# Nanobody substitutions against a T9SS C-terminal target domain-containing protein

The target was a T9SS C-terminal target domain-containing protein from Ignavibacteria, possibly a single domain of it.

Target sequence: MQFEFALEQNYPNPFNPVTTINFTLPNVGTTHELSQQAKLTVYNLLGQEVRTLVNEAKPAGSYQIQFDASDLPSGIYFYSLTYGNHIQTRKLALLK

Starting nanobody, numbered sequentially along the chain: QVQLQESGGGLVQAGGSLRLSCAASGRTSSLLVMGWFRKAPGKEREFVAAIILSTDTIYYADSVKGRFAFSRDNAKNTVYLQMNSLKPEDTAVYYCVALDDSNDEYPLGNFYDYWGQGTQVTVSS

The two are predicted to dock like this:
């Protein structure tokens, strides 16, 4: 099965205090069972890391994670997904 | 689609003050955040301050809190950074930045959509 790198917009957005993030990790090399380090990190407007949601080796595939921001103040945050040479960032809005 | 124009940089002695301005023009109605970064030689770009335009919530880097004050003029799409008690460590090119609400993704890992050309601030000892 062939997967493409994708980071989806969180849902709901704005959110309070839990949102869902869906992402897809692409095949590594010619076999779909190889893994690379996947990192999904949340940053504040200052660019400071405030949460790491994923930091582990993952094979190609589709994934879903929940982000519970009950300990963070209302505001705008960025979430970035990295996997090998791939990187993508999106923004989300926390409205408590 | 949005242009940012900084002004107000210059040379000042330590302990002095400068006021930076950044005027936004173009399709500004969807801007969500305006702010400032700085870049000193041999250092990474560093966040300085930002405002969420809908709520007027202001954020400062720890290194500038109590010395810098952020403000804006909504009628002119302009933000200001009042820099007081300047130190030689504040020497940098200061960039105005903006975040567009209409942009849903950042494929190169950038956090801010628009960057000005920069204005030099030099603080002598």
């Amino acid at each position: 099965m062939q997967f493409e790198f994708a980071l989806e917009q969180n849902y709901p957005n704005p959110f309070n205090p839990v949102t869902t993030i869906n992402f897809t990790l692409p095949n590594v090399g010619t076999t779909h069972e190889l893994s690379q380090q996947a990192k999904l990190t949340v940053y504040n407007l200052l660019g400071q890391e405030v949460r790491t949601l994923v930091n582990e080796a993952k094979p190609a595939g589709s994934y879903q994670i929940q982000f519970d921001a009950s300990d963070l103040p209302s505001g705008i945050y960025f979430y970035s997904l990295t996997y090998g040479n791939h990187i993508q960032t999106r923004k989300l809005a926390l409205l408590k | 689609q949005v242009q940012l124009q900084e002004s107000g940089g210059g040379l000042v002695q330590a302990g002095g003050s400068l006021r930076l301005s950044c005027a936004a023009s173009g399709r500004t109605s969807s801007l969500l955040v305006m702010g400032w970064f700085r870049k000193a030689p041999g250092k990474e770009r560093e966040f300085v301050a930002a405002i969420i335009l809908s709520t007027d919530t202001i954020y400062y880097a720890d290194s500038v809190k109590g010395r810098f004050a952020f403000s804006r003029d909504n009628a002119k799409n302009t933000v200001y950074l009042q820099m007081n008690s300047l130190k030689p460590e504040d020497t940098a090119v200061y960039y105005c930045v903006a975040l567009d609400d209409s942009n849903d993704e950042y494929p190169l890992g950038n956090f801010y959509d628009y960057w000005g050309q920069g204005t030099q601030v030099t603080v002598s000892s």

All complexes described here were modeled, and the binding outcomes are predictions drawn from them, not measurements.

## Mutant 1

The first mutant, p.Leu32Phe/p.Ile52Val/p.Asp100Tyr, was predicted to bind far worse than the starting nanobody, which served as the parent sequence. In the parent, Leu32 in CDR1 lay against target Ile76 and Lys91, Ile52 in CDR2 met target Leu45 and Ile76, and the backbone of Asp100 in CDR3 hydrogen-bonded to target Lys91. The mutant could not be placed reliably. Added bulk or a shortened hydrophobic side chain may have spoiled the fit.

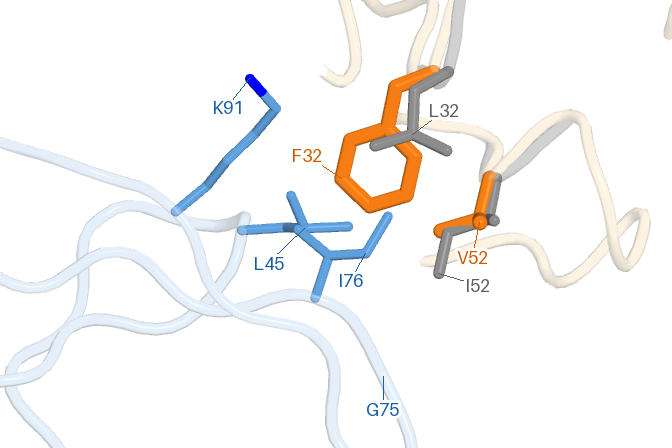
Binder p.Ile52Val and p.Leu32Phe near target Leu45, Ile76 and Lys91, with the mutant laid onto the earlier pose (old side chains gray, new ones orange, target residues blue). Only one of the repeated predictions is pictured each time, with dashes for its possible hydrogen bonds; only those that persist from model to model count as bonds in the text.

## Mutant 2

The combination p.Tyr59Phe/p.Asp104Gly/p.Asn110Ser was computed to be unfavorable. Phe59 in CDR2 preserved the tyrosine's packing against target Leu45 and Leu46, while Ser110 lost a marginal contact with target Thr89. Gly104 no longer made the backbone hydrogen bond to target Arg90, and binder Glu105 stopped packing against that arginine. Glycine can form the same backbone bonds as aspartate, so the loop had probably shifted.

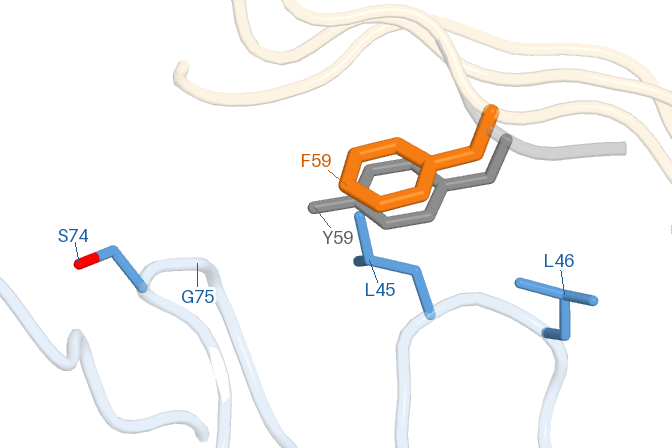
Binder p.Tyr59Phe beside target Leu45, Leu46, Ser74 and Gly75.

## Mutant 3

With p.Tyr59Lys/p.Tyr106Asn/p.Gly109Arg, the nanobody was expected to be a weaker binder. Lys59 gave up the packing against target Leu45 and Leu46. Tyr106 in CDR3 had rested on target Thr89, paired with its backbone and hydrogen-bonded to target Lys91, whereas Asn106 only grazed target Ile87 and Thr89. Arg109 found no lasting partner. New links from binder Ser102 and Asp113 to target Lys91 apparently could not make up for the two lost rings.

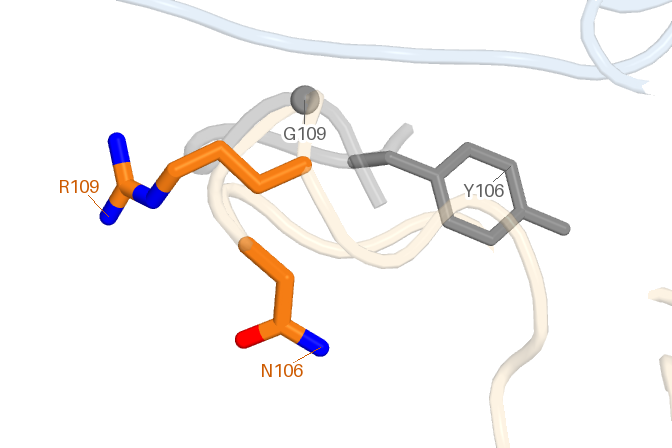
Binder p.Tyr106Asn and p.Gly109Arg, with the old binder laid onto the new pose and no target residue near enough to draw.

## Mutant 4

The CDR3 mutant p.Leu99Met/p.Tyr106Glu/p.Phe111Ile was far inferior by the score. The parent's Leu99 had contacted target Phe78 and Lys91, and its Phe111 had covered target Tyr43, Gly47, Phe78 and Thr89. No dependable binding arrangement emerged for the mutant. Removing the rings at both 106 and 111 plausibly stripped away too much packing, although no single substitution could be blamed.

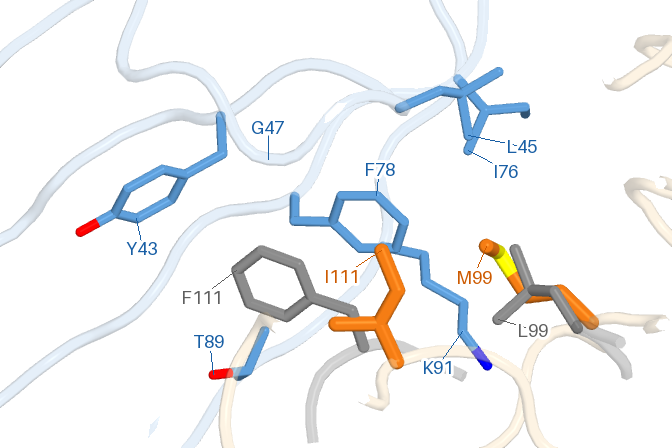
Binder p.Phe111Ile and p.Leu99Met among target Tyr43, Phe78, Thr89 and Lys91.

## Mutant 5

The substitutions p.Leu32Ser/p.Asp104Gly/p.Gly109Asn gave a nanobody predicted to bind much worse. Its position on the target was uncertain, leaving only the old contacts to reason from. Serine offers little of the hydrophobic surface that Leu32 presented to target Ile76. Moving glycines could also have reshaped CDR3, where Asp104 had bonded to target Arg90 and Gly109 had brushed target Ile87 and Thr89.

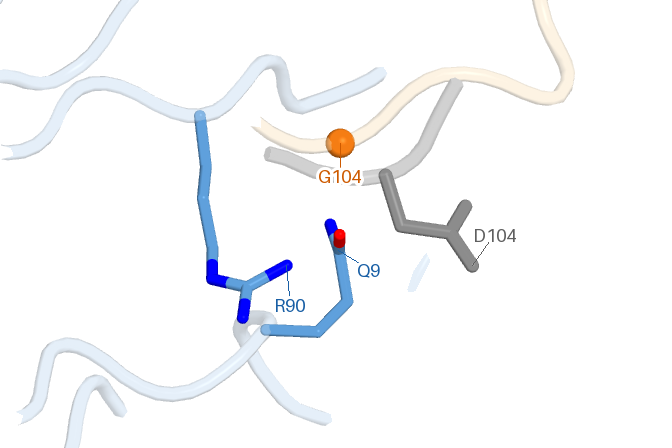
Binder p.Asp104Gly near target Gln9 and Arg90.

## Mutant 6

Introducing p.Glu105Gly/p.Tyr106Arg/p.Tyr112Phe was computed to be highly unfavorable. The model settled on no trustworthy complex. Glycine could not reproduce Glu105's salt bridge with target Arg90, and phenylalanine lacked the hydroxyl with which Tyr112 bonded to the backbone of target Leu45. Arg106 also brought positive charge to a position facing target Lys91. Any of these could have contributed.

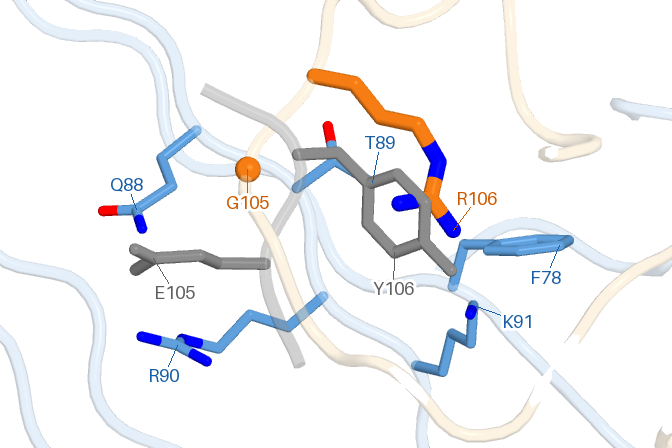
Binder p.Tyr106Arg and p.Glu105Gly near target Phe78, Thr89, Arg90 and Lys91.

## Mutant 7

The mutant p.Leu32Phe/p.Asp100Glu/p.Tyr112Pro was expected to be a much weaker binder. Its placement was too doubtful to read contacts from. Glu100 kept the charge near target Lys91, but proline could not replace Tyr112's bond to target Leu45 and would constrain the backbone. As in mutant 1, Phe32 may have crowded target Ile76, though it was never tested alone.

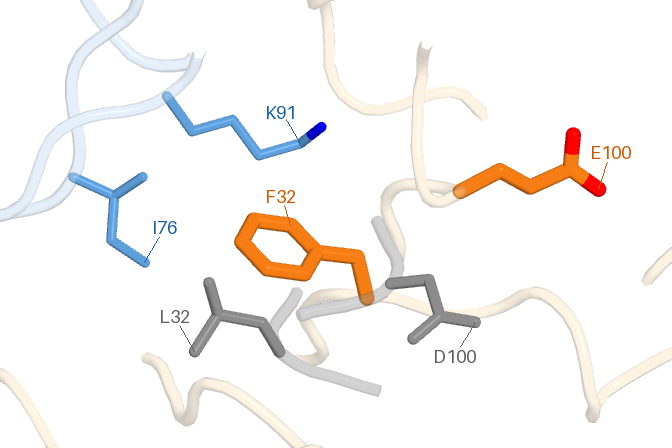
Binder p.Leu32Phe and p.Asp100Glu beside target Ile76 and Lys91.

## Mutant 8

By the score, p.Tyr59Met/p.Leu99Met/p.Asp101Trp was inferior to the parent sequence. Met59 still met target Leu45 and Leu46, and Met99 still met target Phe78 and Lys91. Trp101, like the aspartate before it, made only glancing contact with target Lys91. Binder Ile52 lost its packing against target Ile76, and a negative charge near the lysine was gone, but the contacts offered no clear explanation.

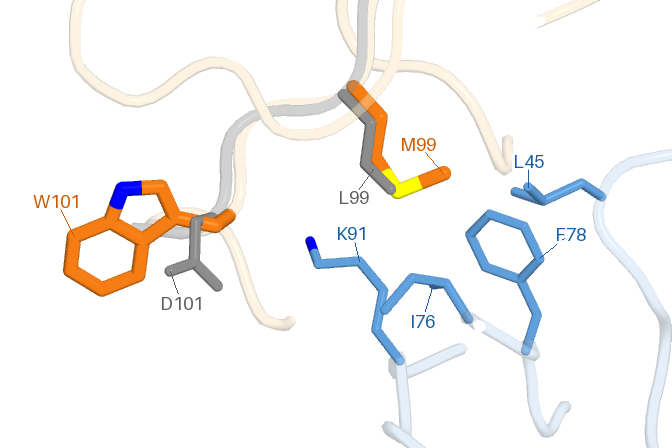
Binder p.Leu99Met and p.Asp101Trp near target Ile76, Phe78 and Lys91.

## Mutant 9

The single substitution p.Thr55Ser was predicted to bind about as well as the parent sequence, and it was not kept. Neither residue at this CDR2 position made a persistent contact with the target, so losing a methyl group presumably mattered little.

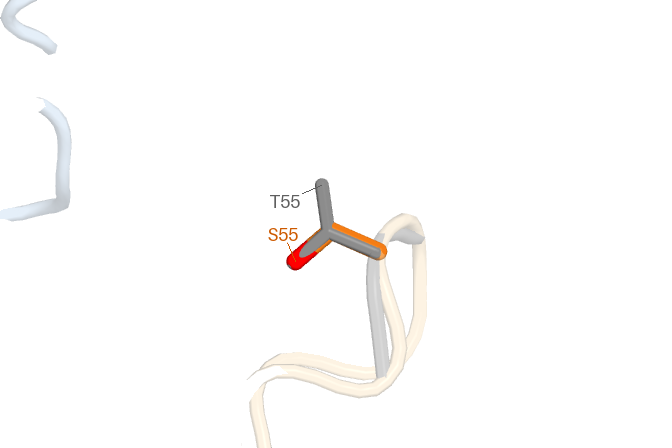
Binder p.Thr55Ser, with no target residue close enough to show.

## Mutant 10

Combining p.Val33Ile/p.Tyr59Trp/p.Tyr106Glu was computed to be strongly unfavorable. No reliable pose was found. Val33 in CDR1 and Tyr59 had both packed against target Leu45, so enlarging them together may have overfilled that space. Glu106 could in principle complement target Lys91, but it lacked the ring that had rested on target Thr89.

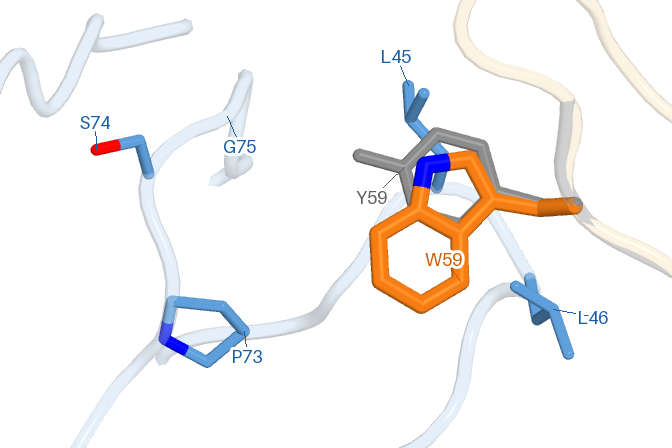
Binder p.Tyr59Trp near target Leu45, Leu46 and Ser74, with the mutant laid onto the earlier pose.

## Mutant 11

With p.Glu105Asp, the nanobody was expected to be a stronger binder, and this mutant became the parent sequence. Glu105 had packed against target Arg90 and formed a salt bridge with it. Asp105, one methylene shorter, instead contacted target Gln88 and hydrogen-bonded to the backbone of target Thr89.

Binder Asp104 took over the salt bridge, Asp101 gained a backbone hydrogen bond to target Lys91, and Tyr106 reached target Phe78, while Phe111 lost contact with target Gly47. The shorter acid seems to have let CDR3 settle more closely along the target strand.

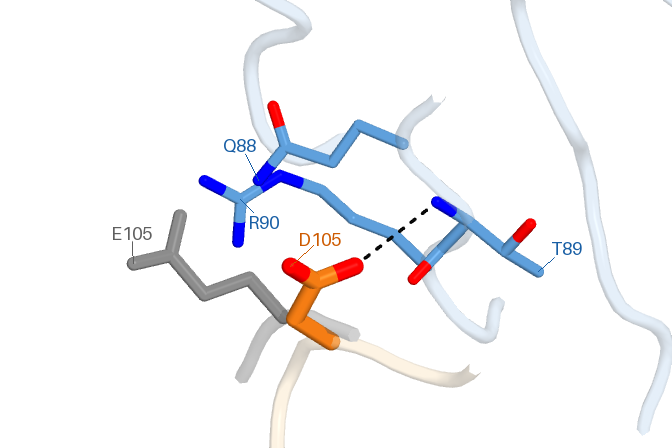
Binder p.Glu105Asp beside target Gln88, Thr89 and Arg90.

## Mutant 12

On the new parent, p.Thr55Ser/p.Asn103Asp/p.Tyr106His was roughly level by the score and was not carried forward. Ser55 stayed clear of the target, and the backbone hydrogen bond from position 103 moved from target Lys91 to Arg90. His106 kept the tyrosine's hydrogen bonds to target Thr89 and Lys91 but no longer packed against target Phe78 or Lys91. A smaller polar ring therefore appeared tolerable.

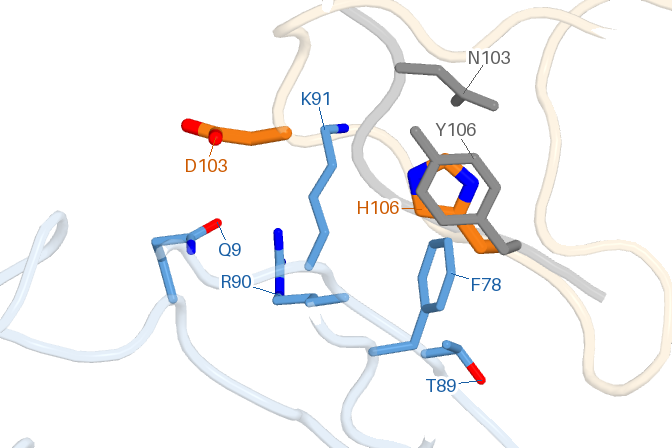
Binder p.Tyr106His and p.Asn103Asp near target Phe78, Thr89, Arg90 and Lys91.

## Mutant 13

On its own, p.Phe111Ile was predicted to bind far worse. Phe111 had spanned target Tyr43, Phe78 and Thr89, whereas Ile111 reached only Phe78. Farther away, binder Tyr59 lost target Leu46, and Asp104 lost its backbone bond to target Arg90. Hydrophobicity alone was apparently insufficient here, and the broad, flat ring probably steadied the wider interface. This substitution may also have accounted for much of mutant 4's result.

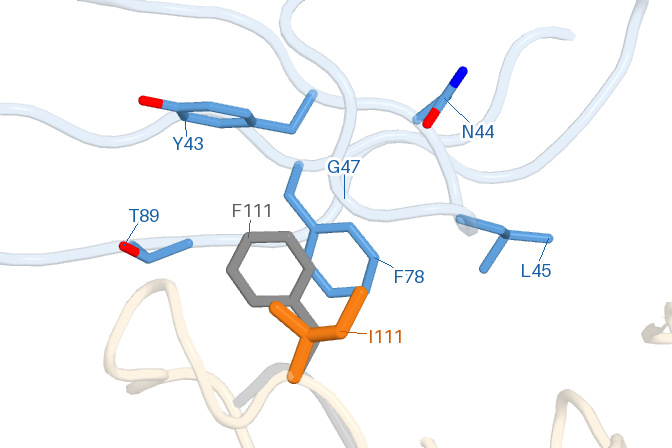
Binder p.Phe111Ile among target Tyr43, Phe78 and Thr89.

## Mutant 14

The mutant p.Asp101Asn/p.Phe111Trp/p.Tyr112Asp was expected to be a far weaker binder. It had no convincing placement on the target. Tryptophan might have been too large for the site between target Tyr43 and Phe78. However, Asp112 was probably too short for the tyrosine's bond to target Leu45, and Asn101 removed a charge near target Lys91, so the cause remained open.

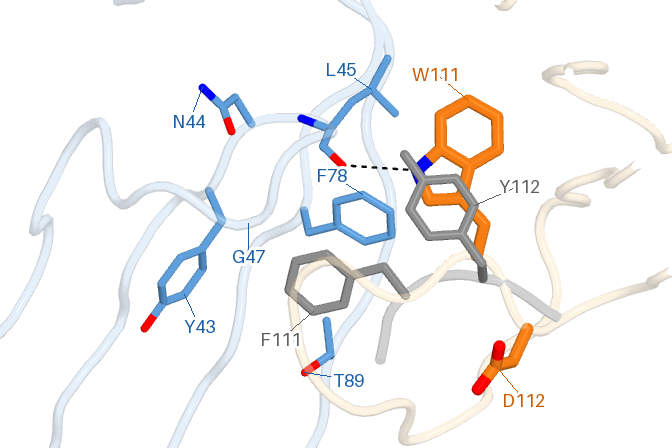
Binder p.Phe111Trp and p.Tyr112Asp near target Tyr43, Leu45, Phe78 and Thr89.

## Mutant 15

The combination p.Leu31Ile/p.Tyr106His/p.Pro107Gly was computed to be favorable and became the parent sequence. Position 31 in CDR1 made no lasting target contact before or after. His106 packed against target Phe78, Thr89 and Lys91, as the tyrosine had, and added Arg90. It also kept the backbone pairing with target Thr89 and the hydrogen bond to target Lys91. Gly107 lightly touched target Thr89.

Binder Asp101 gained a salt bridge with target Lys91, while Asp100 lost its backbone bond to that residue and Tyr59 lost a bond to target Ser74. Since His106 had brought no net gain in mutant 12, replacing the rigid proline may have helped it settle, but none of the three substitutions was isolated.

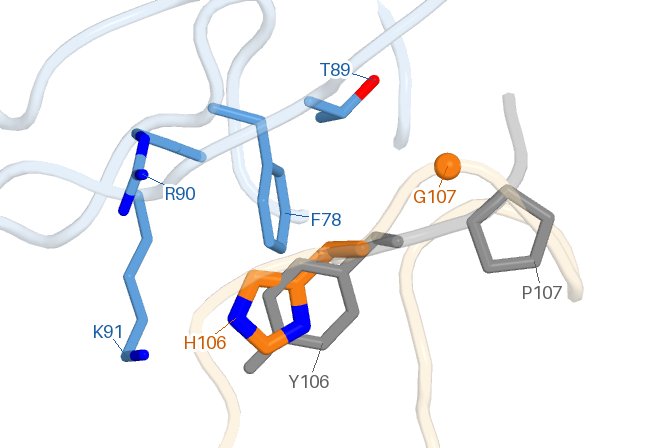
Binder p.Tyr106His and p.Pro107Gly beside target Phe78, Thr89, Arg90 and Lys91.

## Mutant 16

Adding p.Ile52Thr produced a nanobody predicted to bind worse, so the parent sequence was retained. Ile52 had packed against target Leu45 and Ile76, whereas Thr52 only skimmed Leu45. Threonine is branched like isoleucine but shorter and polar, which likely suited this hydrophobic patch poorly.

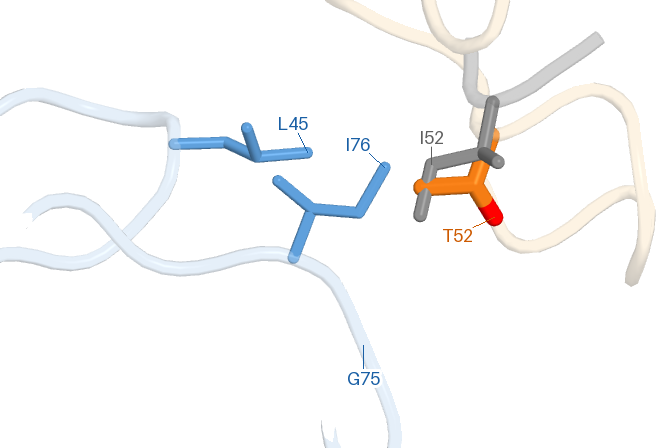
Binder p.Ile52Thr near target Leu45, Gly75 and Ile76.

## The resulting design and what the target favored

The best design was mutant 15, carrying p.Leu31Ile/p.Glu105Asp/p.Tyr106His/p.Pro107Gly. It was predicted to bind far better than the starting nanobody, with a confidently modeled interface.

Final sequence: QVQLQESGGGLVQAGGSLRLSCAASGRTSSILVMGWFRKAPGKEREFVAAIILSTDTIYYADSVKGRFAFSRDNAKNTVYLQMNSLKPEDTAVYYCVALDDSNDDHGLGNFYDYWGQGTQVTVSS

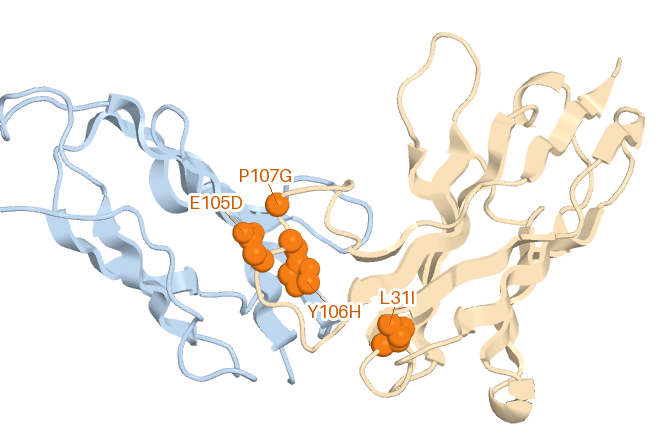
The whole final complex, with the target pale blue, the binder pale orange and side chains that differ from the start as orange spheres.

The predictions favored hydrophobic cover for target Leu45, Leu46, Ile76 and Phe78, supplied by binder Leu32, Val33, framework Phe47, Ile52, Tyr59 and Leu99. Binder Phe111 bridged target Tyr43, Phe78 and Thr89, while Tyr112 bonded to the backbone of target Leu45.

Along the target strand from Thr89 to Lys91, they favored an acidic CDR3 rich in backbone hydrogen bonds. Binder Asp101 paired with target Lys91 and Asp104 with target Arg90. Aspartate was preferred over glutamate at binder position 105, and either tyrosine or histidine suited 106.

The clearest things to avoid were trading the ring at binder position 111 for isoleucine and putting a small polar residue at 52. Mutants that lost the ring at 106 or replaced Leu32 or Tyr112 also fared poorly in the predictions, though those substitutions always came with others.